# Reading a minibinder's interface with NblA, change by change

The target is NblA, a small cyanobacterial protein involved in degrading phycobilisomes, the cell's light-harvesting antennae. Its binding site is mostly helical, with exposed hydrophobic side chains among charged and polar ones.

Target sequence: MTDNPSTLRMEQQFRLKMLGDAVKGASHEQLEELFLEASRQLMLKDNWIHQMFRECHFSGFPGLKKST

Starting minibinder, 85 residues: GPNSSKNIAKVAILLFQILVETMADDIDLFREMDGVDEEDVERLIEPFLSIVEEFVEVVKEKGGISDEEAEAMIEYAKNVLRRKR

This is the structural model for those sequences.
Amino acid sequence: MTDNPSTLRMEQQFRLKMLGDAVKGASHEQLEELFLEASRQLMLKDNWIHQMFRECHFSGFPGLKKST
Amino acid sequence: GPNSSKNIAKVAILLFQILVETMADDIDLFREMDGVDEEDVERLIEPFLSIVEEFVEVVKEKGGISDEEAEAMIEYAKNVLRRKR
């Protein structure tokens, strides 16, 4: 993240706002299923990112550019 | 009614867009790391697309999208994740 990583970028904020508006029209049961599937995918994505980072670490530490 | 398949499909498509965009950001960061080549990048893209395909299948079963819409979502993800920025 090149900006503040604790805040959303403008396009991310827009998508979250649209999602918030859309969920108001959906049933609780359907939202539960989507919430669980999205959560599962978030965890799987994170697993793969960590795996790739570990593999690059074994080739020598790949440099993420550090500001401090 | 309040359980309109259009409403849940809209939610699912918005969730899909958030997921794919964060994956694209992750891929962009990975490409910038020293020692990462295109084969390394493809090794990350492949499981990301598998995750996307599983999400789209759930949306198809539960969210009321057509096979054509599902195919379009998958093609969108392929284009976004493989596009160099």

Every structure and binding effect here is a computed prediction, and none of these binders has been made or tested.

At the start, the binder's first helix runs from target Ala22, Leu31 and Leu34 toward target Lys45 and Ile49. Its second helix lies along the target from Glu33 to Glu55. Each variant is built on the running best and compared with it.

## 1. Ile8 to Ala, Val58 to Phe

Predicted binding is improved, and this becomes the running best. In the first helix, the smaller Ala8 keeps target Gln30 but lets go of target Leu34, as does binder Ala12. In the second, Phe58 covers target Glu33 as well as Glu37, while binder Ile51 loses its backbone hydrogen bond to target Gln41. Trading bulk between the helices may improve the fit, but neither change can be credited alone.

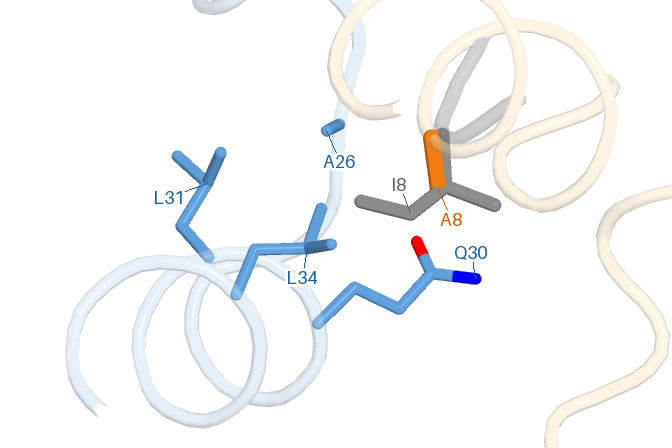
Ile8 to Ala beside target Ala26, Gln30, Leu31 and Leu34, with the old side chain gray, the new one orange and target residues blue. Each close-up shows one of several predicted models, with close polar atoms joined by dashes; the text goes by what most predictions agree on, which may be fewer bonds.

## 2. Phe48 to Tyr

This single change improves predicted binding and is carried forward. The second-helix ring stays against target Lys45 but swaps target Ile49 for Trp48. Tyrosine's hydroxyl plausibly suits a spot that is partly polar. The gain comes even though binder Ile18 and Glu21 stop packing on target Arg15, and binder Asp25 loses its salt bridge to target Arg9.

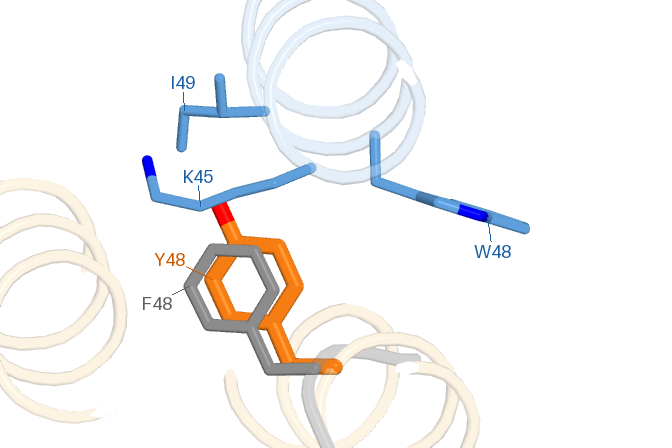
Phe48 to Tyr with target Lys45, Trp48 and Ile49.

## 3. Ser4 to Glu, Pro47 to Val

Together these give improved predicted binding, so both stay. Ser4 only grazes the target, whereas Glu4 rests on target Ser27, and neighboring binder Ser5 gains a hydrogen bond to target Gln30. Val47 keeps proline's contact with target Trp48 and adds Met52. Removing a proline also restores a backbone NH, which may steady the second helix.

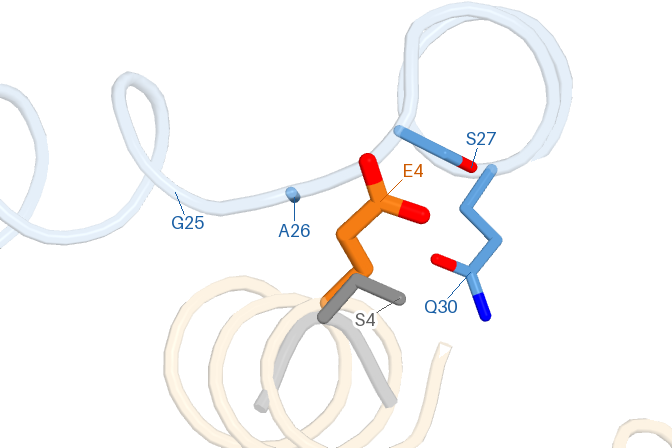
Ser4 to Glu near target Gly25, Ala26, Ser27 and Gln30.

## 4. Asp40 to Gln

Predicted binding is essentially unchanged, and the running best keeps Asp40. This second-helix aspartate packs on target Cys56 and pairs with target Lys65. Neutral glutamine loses the salt bridge and only brushes Cys56, which binder Phe30 also leaves. Lys65 lies in a loop near the target's end, where an exposed ion pair may be worth little.

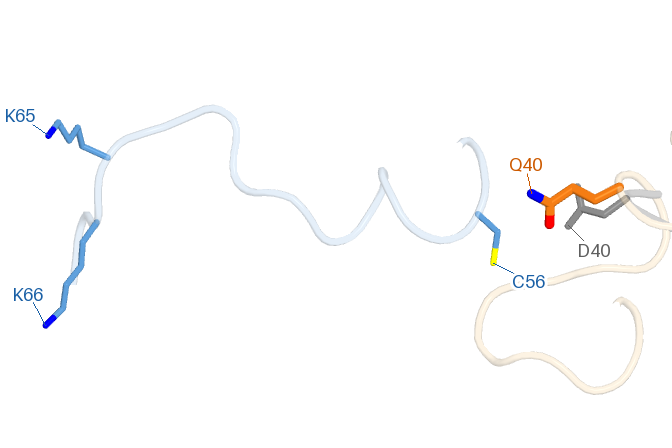
Asp40 to Gln with target Cys56, Lys65 and Lys66.

## 5. Leu29 to Met, Ile51 to Asn

The pair improves predicted binding and joins the running best. Leu29, in the first helix, has no consistent target contact, but the longer, flexible Met29 reaches target Ile49 and Phe53. In the second helix, Asn51 gives up isoleucine's packing on target Gln41 and Leu44, while its backbone hydrogen bonds to Gln41. Binder Leu15 also picks up target Ala38. The new hydrophobic contacts could outweigh the lost ones, though the two changes are not separated.

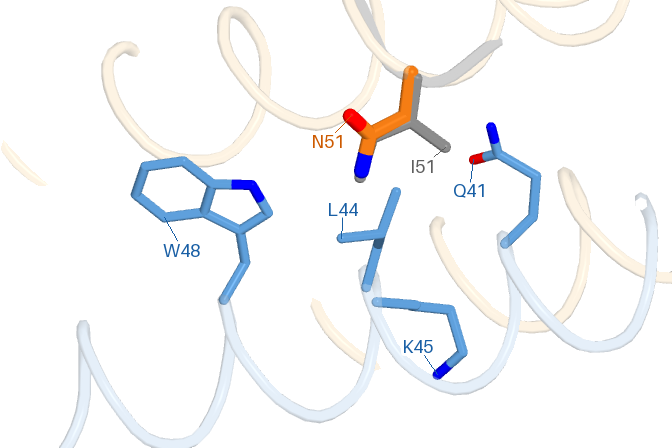
Ile51 to Asn with target Gln41, Leu44, Lys45 and Trp48.

## 6. Asp40 to Gln, Glu54 to Gln

There is no real change in predicted binding, and neither is kept. Gln40 again drops the bridge to target Lys65, and binder Asp37 loses one to target Lys66. On the second helix, Gln54 replaces a salt bridge to target Arg40 with a hydrogen bond. These charges seem dispensable.

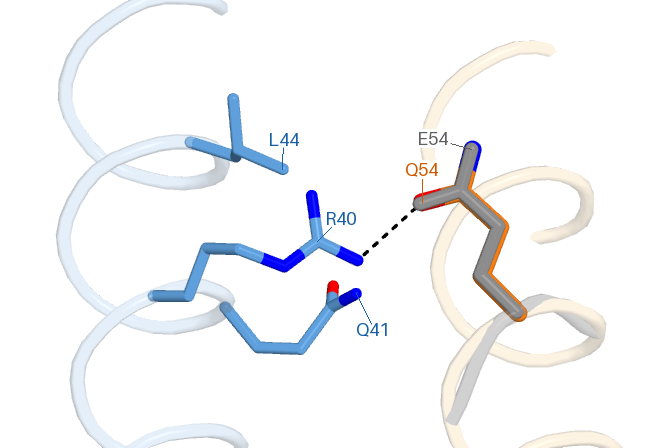
Glu54 to Gln with target Arg40, Gln41 and Leu44.

## 7. Gln17 to Glu

Predicted binding stays about level, so Gln17 remains. An acid on the first helix near target Arg15 might be expected to form a salt bridge, but glutamate only skims the arginine, just as glutamine does. Opposite charges probably need suitable geometry as well as proximity.

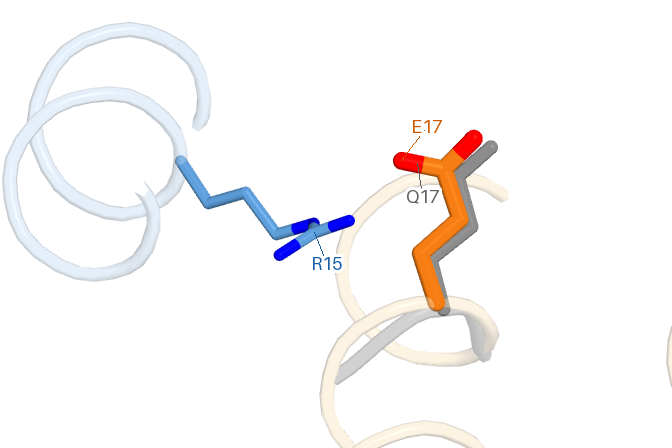
Gln17 to Glu beside target Arg15.

## 8. Ala12 to Gly, Thr22 to Ala, Asp25 to Asn

With these first-helix changes, predicted binding is improved, and all are carried forward. Gly12 retains only a faint touch on target Leu34, while binder Ala22 settles against target Lys45, which threonine hardly reaches. Asn25 loses aspartate's bridge to target Arg9, but binder Glu21 takes it over. Binder Asn7 gains target Ala22, and binder Phe55 gains target Ala38. Smaller side chains may let the helix sit closer, though no one change is isolated.

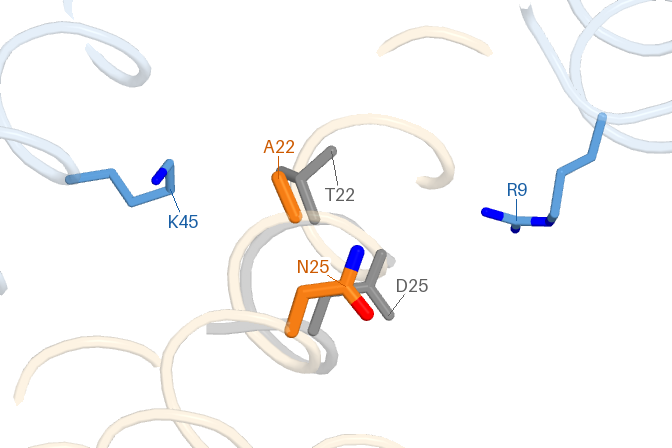
Thr22 to Ala and Asp25 to Asn with target Arg9 and Lys45.

## 9. Phe58 to Gln

This leaves predicted binding about the same, and the running best holds. Phe58 spans target Glu33, Leu34 and Glu37. Glutamine keeps only Glu37, but binder Lys62 moves onto Leu34 and may compensate. An aromatic ring is apparently not essential here, a reason to be cautious about crediting it for variant 1.

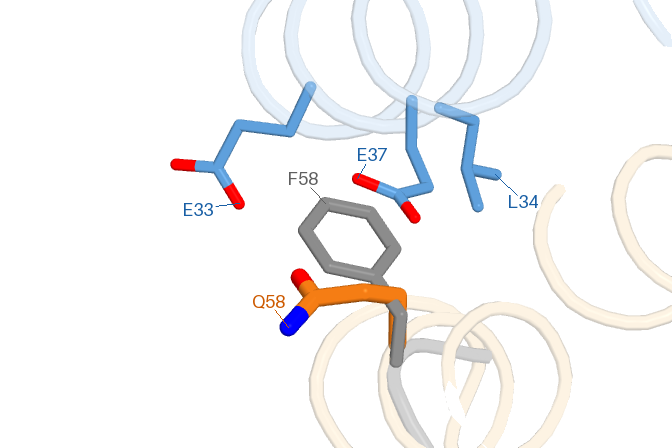
Phe58 to Gln with target Glu33, Leu34 and Glu37.

## 10. Val36 to Glu, Val47 to Leu

Predicted binding is reduced, and both are discarded. Val36, in the loop between the interface helices, packs on target Cys56, whereas Glu36 finds no lasting partner. Leu47 rests on target Trp48 much as valine does. The lost nonpolar loop contact is the more visible cost, although leucine may contribute.

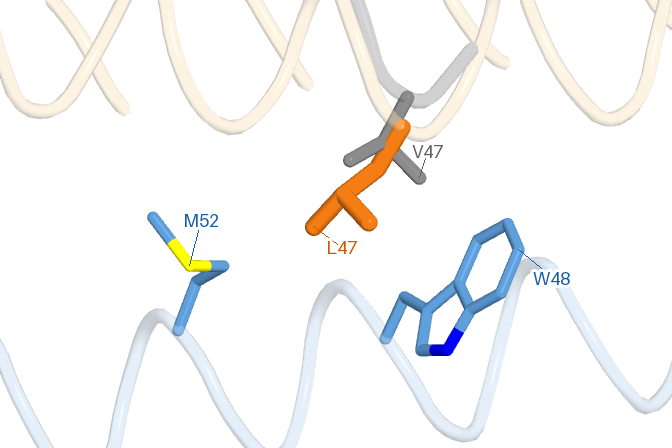
Val47 to Leu with target Trp48 and Met52.

## 11. Met33 to Lys, Leu44 to Tyr, Asn51 to Arg

The combination reduces predicted binding and is dropped. Lys33 in the loop still touches target Phe53, trading His57 for Cys56, but brings a charge to a largely nonpolar patch. Binder Tyr44 keeps target Met52, adds Trp48 and hydrogen bonds to Glu55. Arg51 packs on target Leu44 but lies close to target Arg40. Charge repulsion and the misplaced lysine could outweigh the extra contacts.

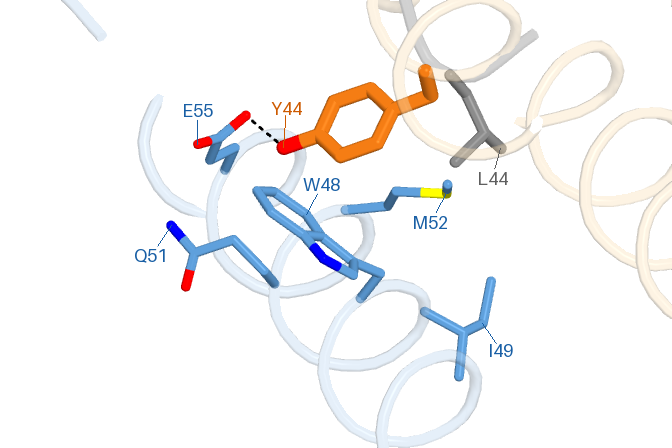
Leu44 to Tyr with target Trp48, Ile49, Gln51, Met52 and Glu55.

## 12. Asn7 to Lys, Met23 to Ile

Here predicted binding is sharply reduced, so the running best stands. Lys7 keeps target Gly25 and Ala26 but loses Ala22, and Ile23 packs on target Lys45 as methionine does. Elsewhere, binder Val11, Ile18 and Val36 lose target Leu19, Arg15 and Cys56, respectively. Such scattered losses suggest that the first helix sits less well, without showing which change is responsible.

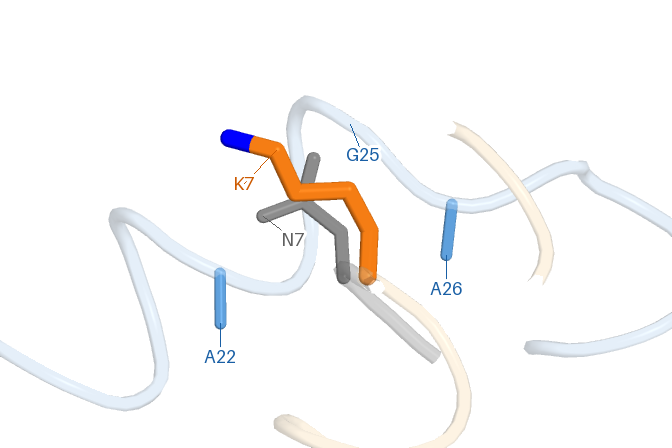
Asn7 to Lys with target Ala22, Gly25 and Ala26.

## 13. Leu14 to Tyr, Arg43 to Asn, Leu44 to Ala

Predicted binding is greatly reduced, and none is kept. Tyr14 adds target Ala22 to leucine's contacts with Met18 and Leu19, while binder Asn7 loses that alanine. In the second helix, Asn43 forfeits arginine's packing on target Met52 and its salt bridge to Glu55. Binder Ala44 also leaves Met52, touching target Trp48 instead. Uncovering Met52 is a plausible cause, as is crowding by the tyrosine.

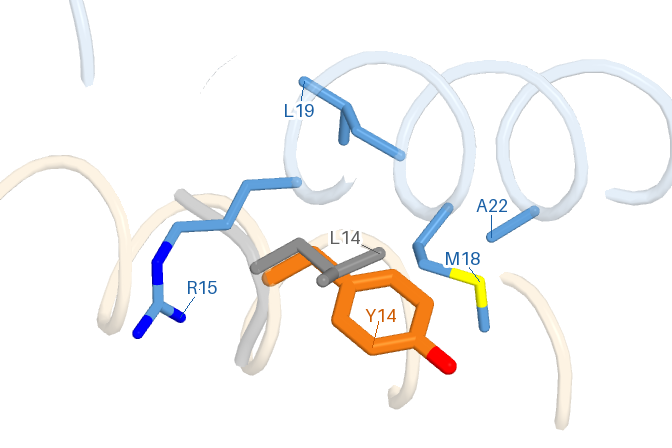
Leu14 to Tyr with target Arg15, Met18, Leu19 and Ala22.

## 14. Glu54 to Gln

Predicted binding is effectively unchanged, and Glu54 stays. Hydrogen bonds to target Arg40 and Gln41 replace the salt bridge to Arg40. As in variant 6, a neutral polar side chain seems to serve about as well as an acid.

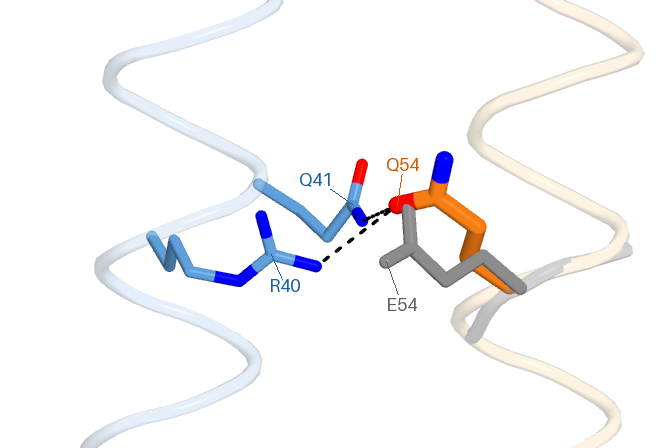
Glu54 to Gln with target Arg40 and Gln41.

## 15. Glu4 to Gln, Asn7 to Lys

These changes reduce predicted binding and are set aside. Gln4 no longer packs on target Ser27, and Lys7 again misses target Ala22. Binder Ile18 loses target Arg15, and binder Glu21 loses its bridge to target Arg9. Lysine may be too long for this close approach, though it is never tried alone.

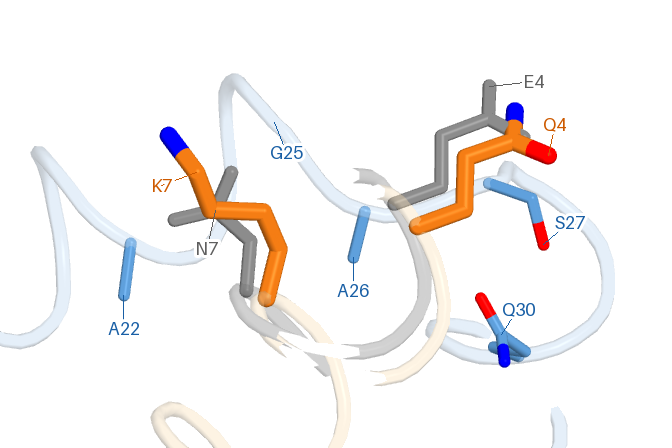
Asn7 to Lys and Glu4 to Gln with target Ala22, Gly25, Ala26, Ser27 and Gln30.

## 16. Lys10 to Arg, Met23 to Arg

The result is a large reduction in predicted binding, and the running best stays. Locally things look attractive: Arg10 packs on target Ala22, which lysine only grazes, and Arg23 hydrogen bonds to target Gln41 while packing on Lys45. However, binder Asn7 loses target Ala22, Val11 loses target Leu19, and Glu21 loses its bridge to target Arg9. The bulky arginines may displace the helix.

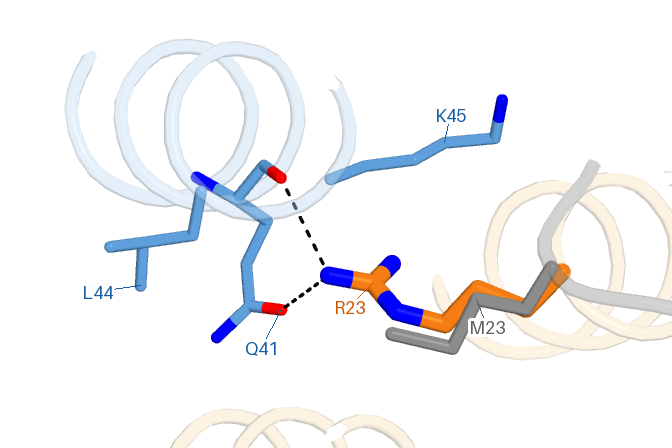
Met23 to Arg with target Gln41, Leu44 and Lys45.

## 17. Met23 to Asp, Val36 to Asp

Predicted binding is reduced, and neither is adopted. Asp23 exchanges packing on target Lys45 for a salt bridge, while binder Tyr48 loses a hydrogen bond to that lysine's backbone. Asp36 leaves target Cys56 and barely reaches Lys66. Binder Asn7 and Phe55 also lose target Ala22 and Ala38, respectively. The new ion pair seemingly cannot repay the lost packing.

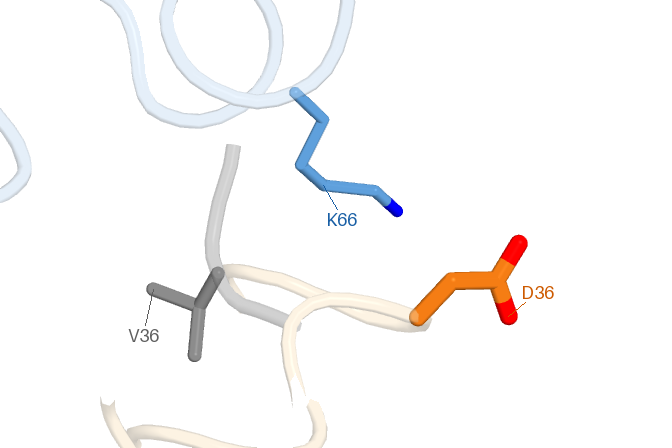
Val36 to Asp near target Lys66, with the old binder superimposed on the new pose.

## The final design

The overall best is variant 8, which includes the changes from variants 1, 2, 3 and 5. Its predicted binding is greatly improved over the start, and its interface is modelled with confidence.

Final sequence: GPNESKNAAKVGILLFQILVEAMANDIDMFREMDGVDEEDVERLIEVYLSNVEEFVEFVKEKGGISDEEAEAMIEYAKNVLRRKR

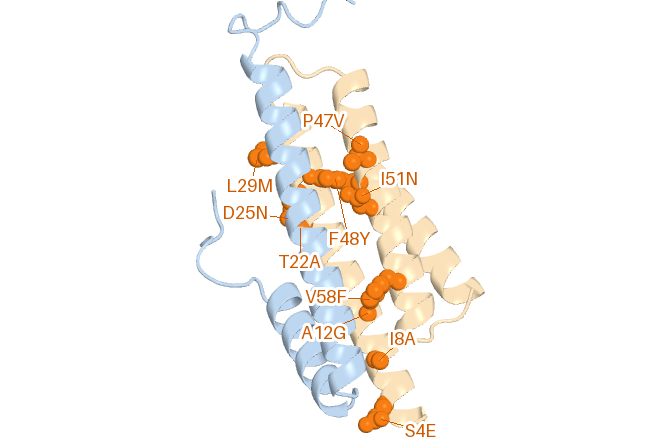
The final complex, with the target pale blue, the binder pale orange and side chains that differ from the start as orange spheres.

## What this target wants from a binder

The predictions favor close, mostly nonpolar packing. On the binder's first helix, Val11, Leu14 and Leu15 cover the patch formed by target Met18, Leu19, Ala22, Leu31 and Leu34. Compact residues fit at binder positions 7, 8, 12 and 22. Binder Met23, Asp26 and Tyr48 surround target Lys45, and the tyrosine is the only improvement isolated as a single change.

Farther along, binder Phe30, Met33, Val36, Leu44 and Val47 supply hydrophobic side chains for the target surface from Trp48 to His57. Binder Arg43 both packs on target Met52 and pairs with Glu55. Met29's contacts do not persist in the final model, so its role is uncertain.

Binder positions 17, 40, 54 and 58 are more forgiving, each doing about as well with glutamine as with the alternative tried. The predictions argue against lysine at binder position 7, acids at 36, replacing Met23, and shortening Arg43 and Leu44, although all of these come from combined changes. Above all, they favor keeping existing packing over adding a hydrogen bond or salt bridge that disturbs it.